The target was Enhancer of rudimentary homolog, a small, highly conserved eukaryotic protein. Its binding site comprised an exposed β-strand and neighbouring helices bearing both charged and hydrophobic side chains.

Target sequence: MSHTILLVQPTKRPEGRTYADYESVNECMEGVCKMYEEHLKRMNTNSPSITYDISQLFDFIDDLADLSCLVYRADTQTYQPYNKDWIKEKIYVLLRRQAQQAGK

Starting binder, a 119-residue nanobody: QVQLQESGGGLVQAGGSLRLSCAASGFTSSSYSGGWYRQAPGKEREFVAWIGSDGSTTYADSVKGRFTISRDNAKNTVYLQMNSLKPEDTAVYYCARSEFSEFTITYYWGQGTQVTVSS

In silico complex, binder last:
Amino acid sequence: MSHTILLVQPTKRPEGRTYADYESVNECMEGVCKMYEEHLKRMNTNSPSITYDISQLFDFIDDLADLSCLVYRADTQTYQPYNKDWIKEKIYVLLRRQAQQAGK
Amino acid sequence: QVQLQESGGGLVQAGGSLRLSCAASGFTSSSYSGGWYRQAPGKEREFVAWIGSDGSTTYADSVKGRFTISRDNAKNTVYLQMNSLKPEDTAVYYCARSEFSEFTITYYWGQGTQVTVSS
């Protein structure tokens, strides 16, 4: 378990910056997915559901002015920073694992 | 298509408990995550609790230690046990569910159930 801090800047305006913390990297990656899902819900208020693919999520991430996270490393007692590309890779791994569980 | 139905809301005095249920019907997936959001009058929609497909749980700081999320996959139902309720917990509670396939995700949300906590 690695305490993880997500840093979000939705637009170029720095006053919109926010953060969230999670008890693990996987919880943080799920948090990014939920941020996108709530965004989609706000844009589709007349429907009880929406379907998206991984590429749409990654486009959303790319459109954020900034997205990064800090992952606690117990061996060094420091936080290691990671960028959008790393976050996208971890989300991809997470979502693929969840899809494989549906097949079992 | 999956439909979500919340139940278990109502009026309760501060310090009391309620258990919310979110039943999924239709052609459901065995791989899903789900959880709850809430919205009080005049306030923005707020995350409450989430249970991942692997059973991991995440809670908003305002509810940690008081609320417990769980699920029964045989019944396609996600539960929110709400203990030590406060007037600040008064809101419409919405369940939400994400179902996973190879390269797509479908996000569903319910119509909500009212929870009112009186002082």

All structures and outcomes were computed rather than measured, with changes in binding inferred from each variant's predicted interface. Numbering is sequential along each chain, and residues belong to the binder unless assigned to the target.

Initially, the binder's third complementarity-determining region (CDR3) lay along the target strand, forming backbone hydrogen bonds with target Ile50, Tyr52 and Ile54. Each mutant was built from, and compared with, the best design so far, termed the baseline.

## Mutant 1

Under Tyr108Gln, the predicted interface became much weaker. Both side chains rested against target Ser49, but elsewhere in CDR3, Thr104 and Thr106 lost packing against the strand, while Phe100 exchanged target Gln98 for Ile54. The aromatic ring may therefore have helped position the loop. The starting design remained the baseline.

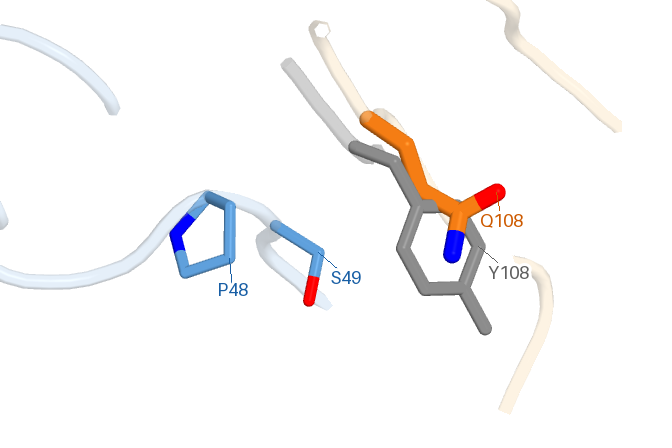
Tyr108Gln beside target Pro48 and Ser49, with the old side chain in gray, the new one in orange and target residues in blue. In every panel, a dashed line is a polar contact in that particular model; the discussion ignores those that don't recur across predictions.

## Mutant 2

The binder was changed by Ser31Thr, Thr58Val and Phe100Leu, and a severe predicted impairment followed. Previously, Ser31 had hydrogen-bonded to the backbone of target Gln98, Phe100 had packed against target Leu95 and Gln98, and Thr58 had been peripheral. The mutant could not be placed reliably, leaving the cause unresolved.

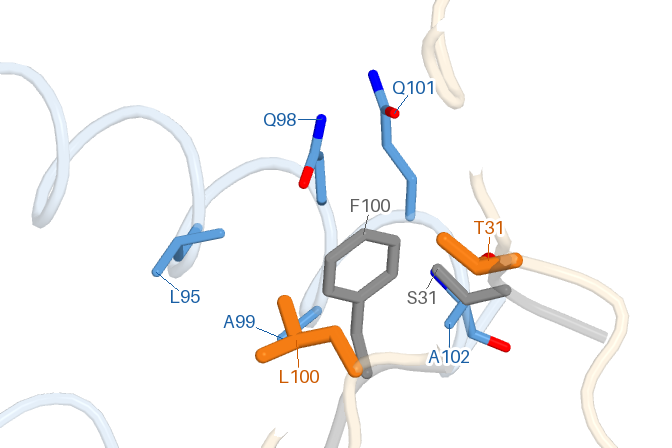
Phe100Leu and Ser31Thr with target Leu95, Gln98 and Ala102.

## Mutant 3

When Ser30Ile, Thr58Tyr and Tyr107Val were introduced, modelled binding weakened sharply. Val107 preserved the backbone bond to target Ile50 but lost tyrosine's hydrogen bond to target Glu38, and the bonds from Ser31 and Ser98 also disappeared. These losses plausibly outweighed the new packing of Tyr58 against target Tyr22, Glu27 and Glu30. Position 30 stayed marginal.

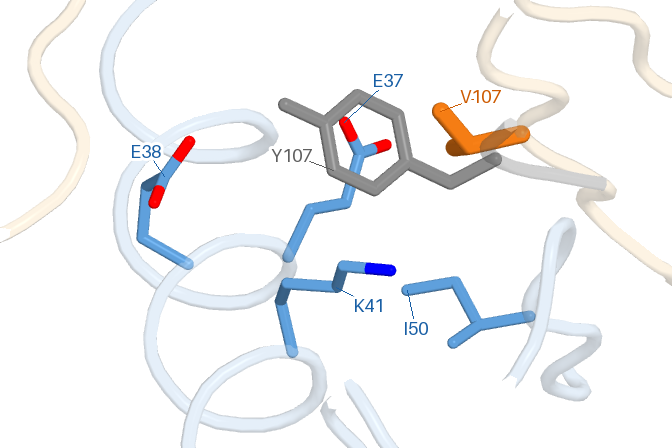
Tyr107Val with target Glu37, Glu38, Lys41 and Ile50.

## Mutant 4

Next came Ser53Leu, which left predicted binding essentially unchanged. This CDR2 position gave up a hydrogen bond to target Gln98 but gained packing against target Glu30 and Leu94, and its backbone bonded to that glutamate. Gains and losses apparently balanced, and the substitution was not retained.

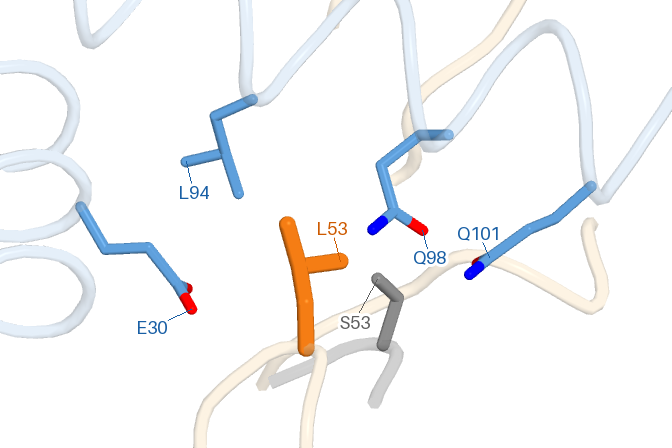
Ser53Leu among target Glu30, Leu94, Gln98 and Gln101.

## Mutant 5

With Ser31Thr and Ser56Glu in place, computed binding was weaker than for the baseline. Position 31 in CDR1 shifted its hydrogen bond from the backbone of target Gln98 to that of Ala102. Glu56 lay against target Glu27, which serine had only grazed, suggesting charge repulsion as a contributor.

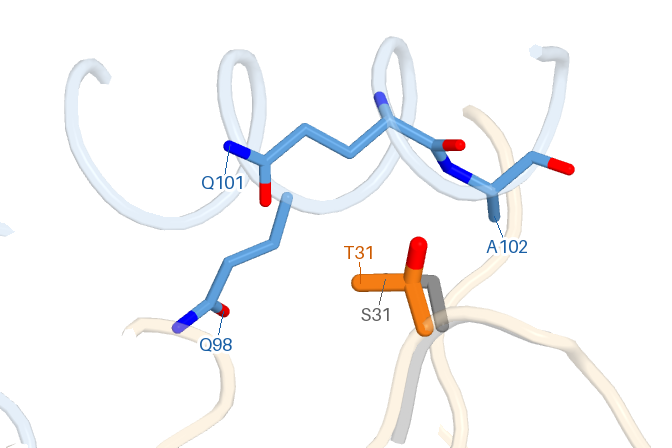
Ser31Thr beside target Gln98, Gln101 and Ala102.

## Mutant 6

Under Ser29Val and Thr58Lys, the modelled interface became far weaker. Position 29 scarcely reached target Ala102 before or after, while position 58 traded a glancing contact with target Glu27 for packing against target Tyr22. These small differences did not explain the loss.

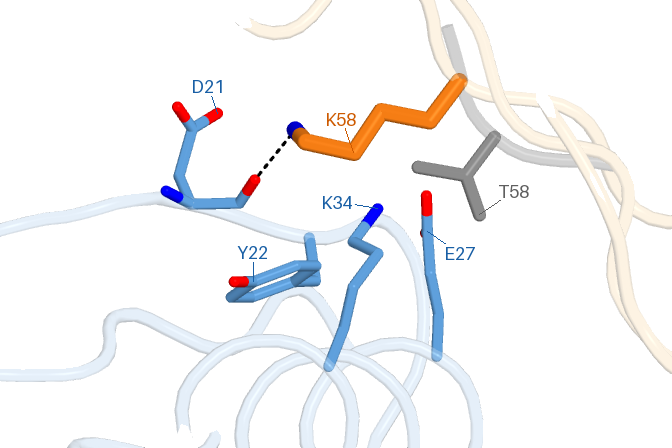
Thr58Lys with target Asp21, Tyr22, Glu27 and Lys34.

## Mutant 7

The binder received Ser56Arg and Tyr107Phe, and the predicted result was a large impairment. No dependable binding mode emerged. Ser56 had made little contact, whereas Tyr107 had hydrogen-bonded to target Glu38. Removal of its hydroxyl was thus a plausible cause, although an effect of Arg56 could not be excluded.

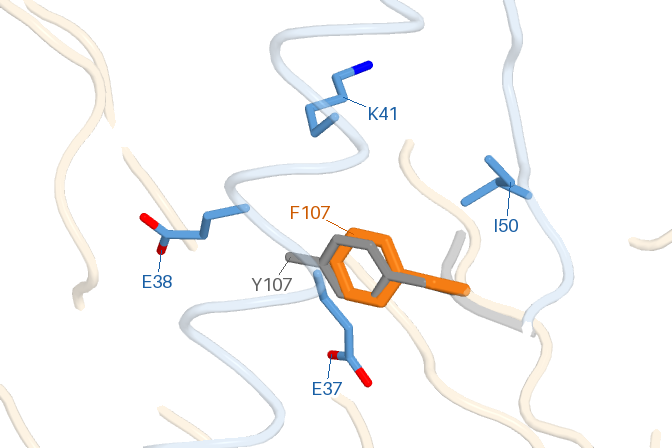
Tyr107Phe with target Glu37, Glu38, Lys41 and Ile50.

## Mutant 8

When Ser98Gly and Phe100Tyr were introduced, predicted binding fell steeply, and the binder's placement became uncertain. Glycine removed the side chain that had bonded to target Glu37 and may have loosened CDR3. Tyrosine added a polar group to a ring that had rested on target Leu95. Either could have been responsible.

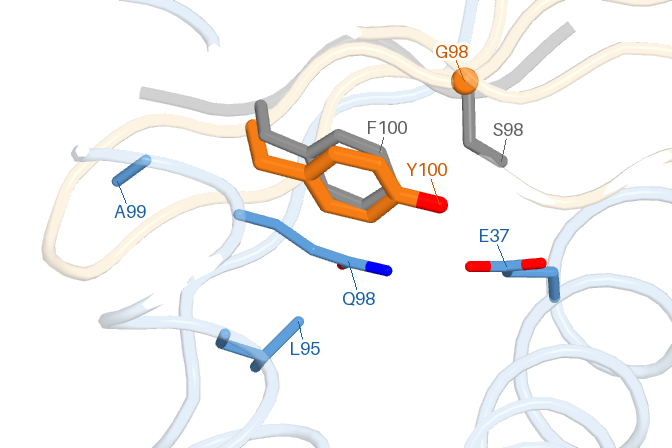
Phe100Tyr and Ser98Gly with target Glu37, Leu95 and Gln98.

## Mutant 9

Next came Ser98Asn, Ser101Arg and Ile105Val, which together improved predicted binding and entered the baseline. Asn98 kept the hydrogen bond to target Glu37, Arg101 remained peripheral, and Val105 preserved the contacts with target Tyr52 and Leu95. Thr104 gained packing against target Thr51 and Tyr52, while Thr106 lost some. CDR3 may have settled better against the strand, but no single substitution could be credited.

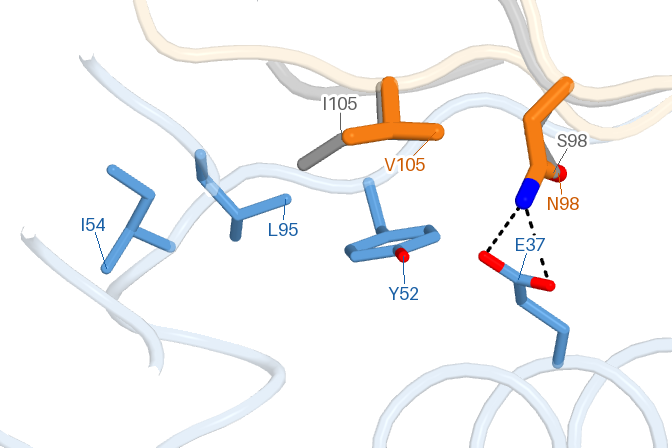
Ile105Val and Ser98Asn with target Glu37, Tyr52, Ile54 and Leu95.

## Mutant 10

With Val105Leu and Tyr108Phe in place, expected binding was far weaker than for the new baseline. Val105 had fitted against target Tyr52 and Leu95, and Tyr108 against target Ser49. Leucine lacks the strand-favoring β-branch of valine and isoleucine, and phenylalanine lacks a hydroxyl, but without a reliable complex both explanations remained speculative.

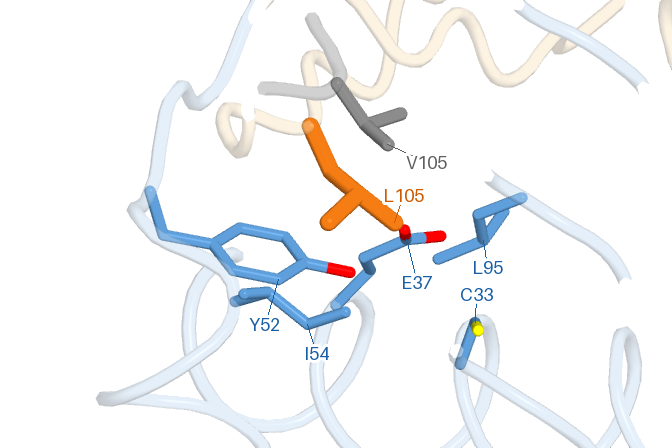
Val105Leu among target Cys33, Tyr52, Ile54 and Leu95.

## Mutant 11

Under Ser31Met, Ser53Ile and Thr106Gln, the computed interface became much weaker. Both serines had hydrogen-bonded to target Gln98, and Thr106 to target Thr51. Their replacements touched the same partners without those bonds, so the cumulative loss of polar interactions may have been costly.

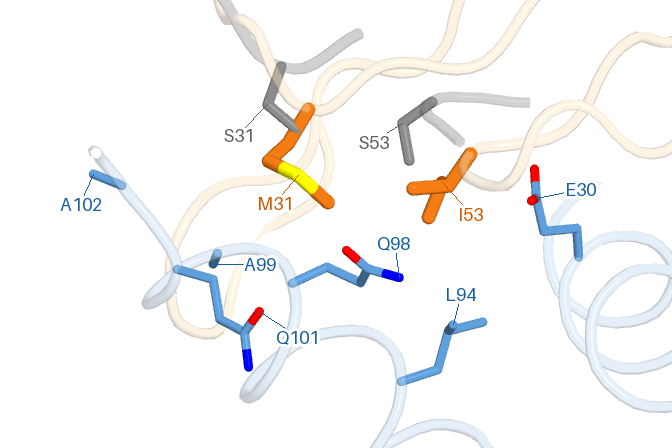
Ser31Met and Ser53Ile near target Gln98, Gln101 and Ala102.

## Mutant 12

The binder was changed by Ser56Lys, with no net effect on predicted binding. Where serine had hardly reached the target, lysine formed a salt bridge with target Glu27, and Lys64 also paired with target Glu23. Such ion pairs may only have repaid the cost of shedding water. The substitution was not kept.

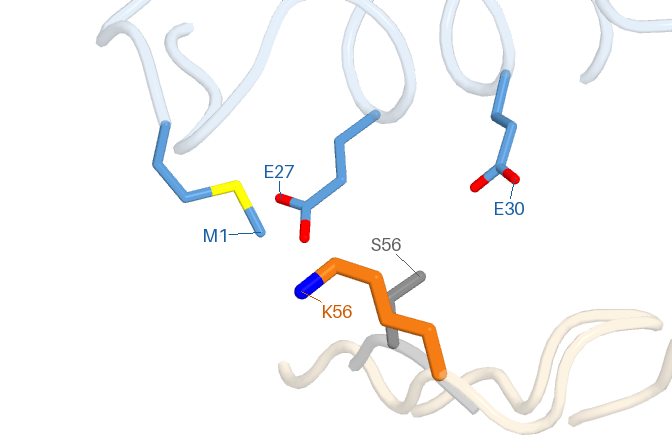
Ser56Lys near target Glu27 and Glu30.

## Mutant 13

When Phe100Lys was introduced, modelled binding weakened greatly. Lysine still lay against target Leu95 and Gln98, and even added a hydrogen bond to the latter. A flexible, charged side chain was presumably a poor replacement for a nonpolar ring covering the target's leucine.

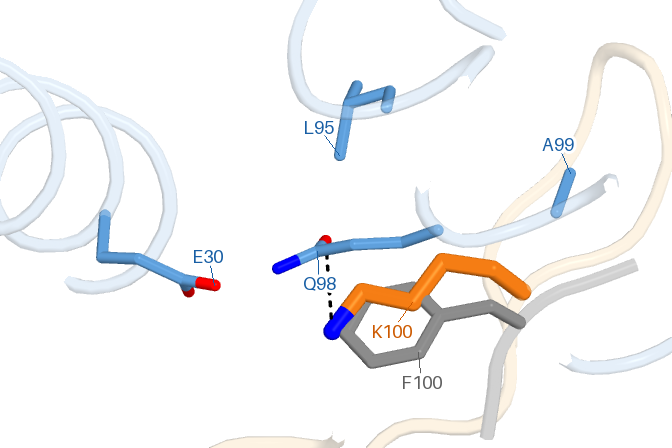
Phe100Lys with target Glu30, Leu95, Gln98 and Ala99.

## Mutant 14

Next came Ser29Tyr and Tyr107Phe, which severely worsened predicted binding and yielded no trustworthy complex. Ser29 had only skimmed target Ala102, while Tyr107 had bonded to target Glu38. A second loss involving Tyr107Phe, with a different accompanying substitution, strengthened the case for the hydroxyl without isolating it.

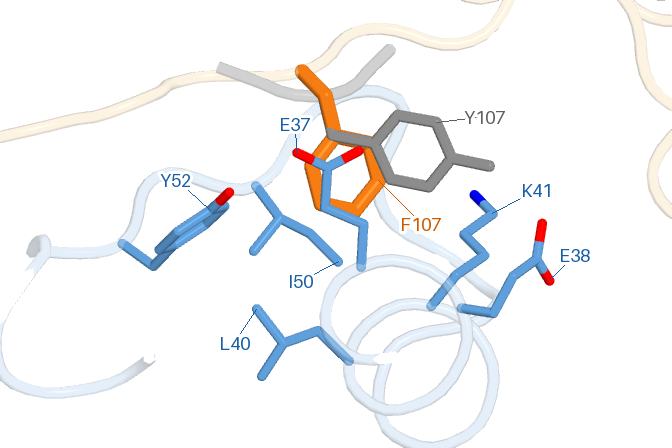
Tyr107Phe among target Glu37, Glu38, Lys41 and Ile50.

## Mutant 15

With Ser53Ile and Phe103Leu in place, predicted binding was stronger than for the baseline, and both were carried forward. In the preceding baseline, Phe103 had only brushed the strand. Leu103 formed a backbone hydrogen bond with target Ile54 and nestled among target Ile54, Tyr92, Leu95 and Arg96. Ile53 replaced a hydrogen bond with packing against target Gln98 and Gln101. Leucine's fit in a largely hydrophobic patch seemed the likelier contributor, though it was not tested alone.

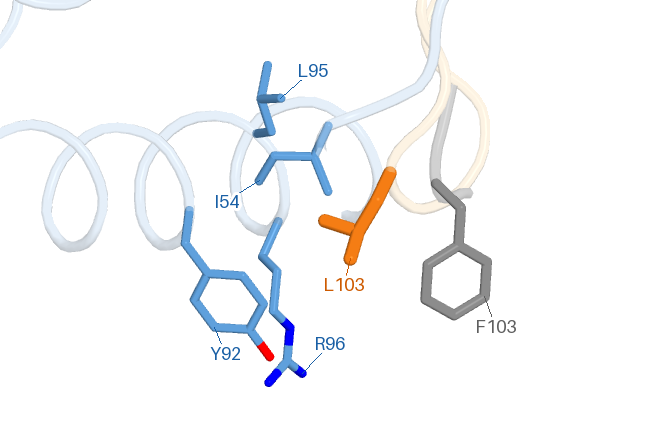
Phe103Leu among target Ile54, Tyr92, Leu95 and Arg96.

## Mutant 16

Under Gly52Arg, the modelled interface became stronger, and this mutant became the baseline. Glycine had made no consistent contact, whereas arginine reached from CDR2 to form salt bridges with target Glu27 and Glu30. Thr58 also gained a hydrogen bond to target Glu27. The long, cationic side chain appeared well suited to acids one helical turn apart.

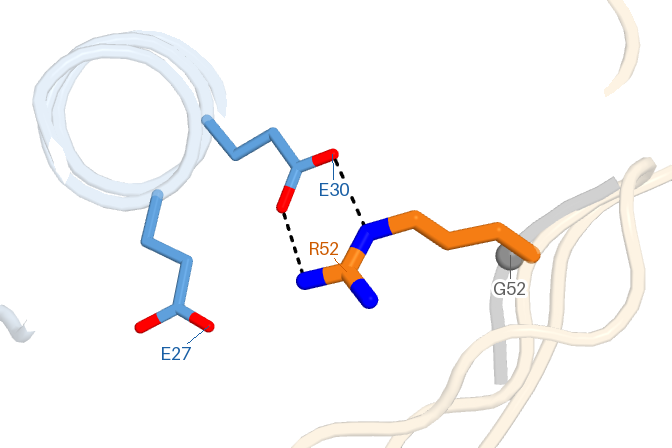
Gly52Arg beside target Glu27 and Glu30.

## Mutant 17

The binder received Asn98His and Leu103Gly, and a large predicted impairment followed. His98 maintained the hydrogen bond to target Glu37. Gly103 kept its backbone bond to target Ile54 but lost all of leucine's packing, suggesting that strand pairing alone was insufficient here.

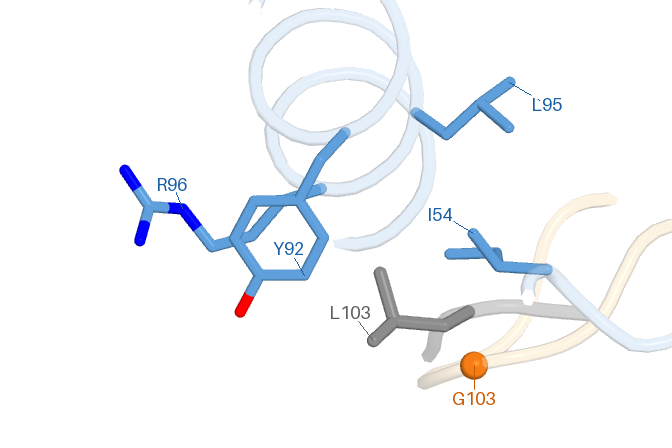
Leu103Gly with target Ile54, Tyr92, Leu95 and Arg96.

## Mutant 18

When Thr58Ser, Leu103Gly and Tyr107Arg were introduced, computed binding dropped sharply, and the binder sat differently on the target. Ser58 lost hold of target Glu27, and Gly103 made almost no contact. Position 107 left target Glu38 and Ile50, forming instead a salt bridge with target Glu30 and a backbone bond with target Tyr52. Removing several anchors together probably allowed the rearrangement.

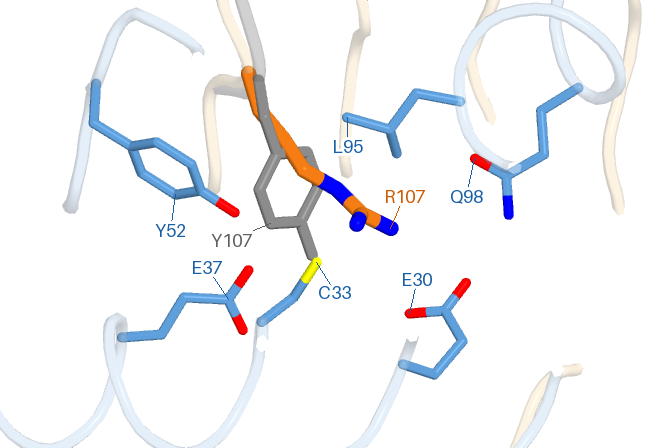
Tyr107Arg with target Glu30, Tyr52 and Leu95, the old binder superimposed on the new pose.

## The preferred interface

The best design was mutant 16, which carried Gly52Arg, Ser53Ile, Ser98Asn, Ser101Arg, Phe103Leu and Ile105Val. Its interface was confidently modelled, and its predicted binding far exceeded that of the starting nanobody.

Final sequence: QVQLQESGGGLVQAGGSLRLSCAASGFTSSSYSGGWYRQAPGKEREFVAWIRIDGSTTYADSVKGRFTISRDNAKNTVYLQMNSLKPEDTAVYYCARNEFRELTVTYYWGQGTQVTVSS

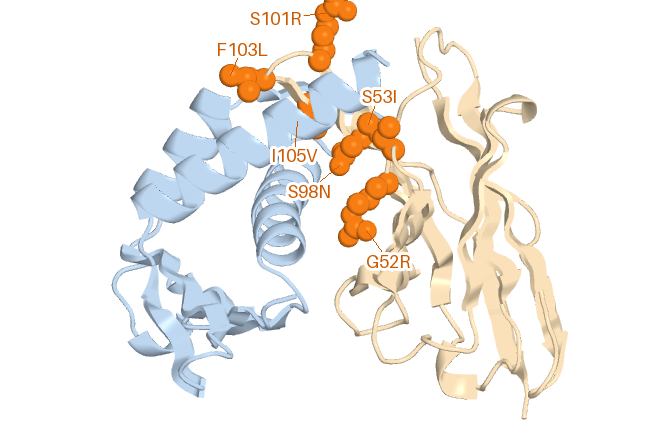
The final complex, with the target in pale blue, the binder in pale orange and side chains differing from the start as orange spheres.

Overall, the predictions favored a binder that paired with the target strand and adjoining loop through the backbones of residues 103, 105, 107 and 109. Around target Leu95, they favored nonpolar side chains: phenylalanine at 100, leucine at 103 and a β-branched residue at 105. The preferred polar partners were Asn98 for target Glu37, Thr106 for target Thr51 and Tyr107 for target Glu38, with Tyr108 retained beside the strand. Positive charge helped at position 52, where arginine engaged both target Glu27 and Glu30, but lysine at 56 brought no gain. Position 53 tolerated larger aliphatic residues.

The predictions most directly disfavored lysine at 100 and glutamine at 108. Combined substitutions also argued, less conclusively, against replacing Tyr107, Ser31 or Thr58, reducing Leu103 to glycine, or placing an acidic side chain beside target Glu27.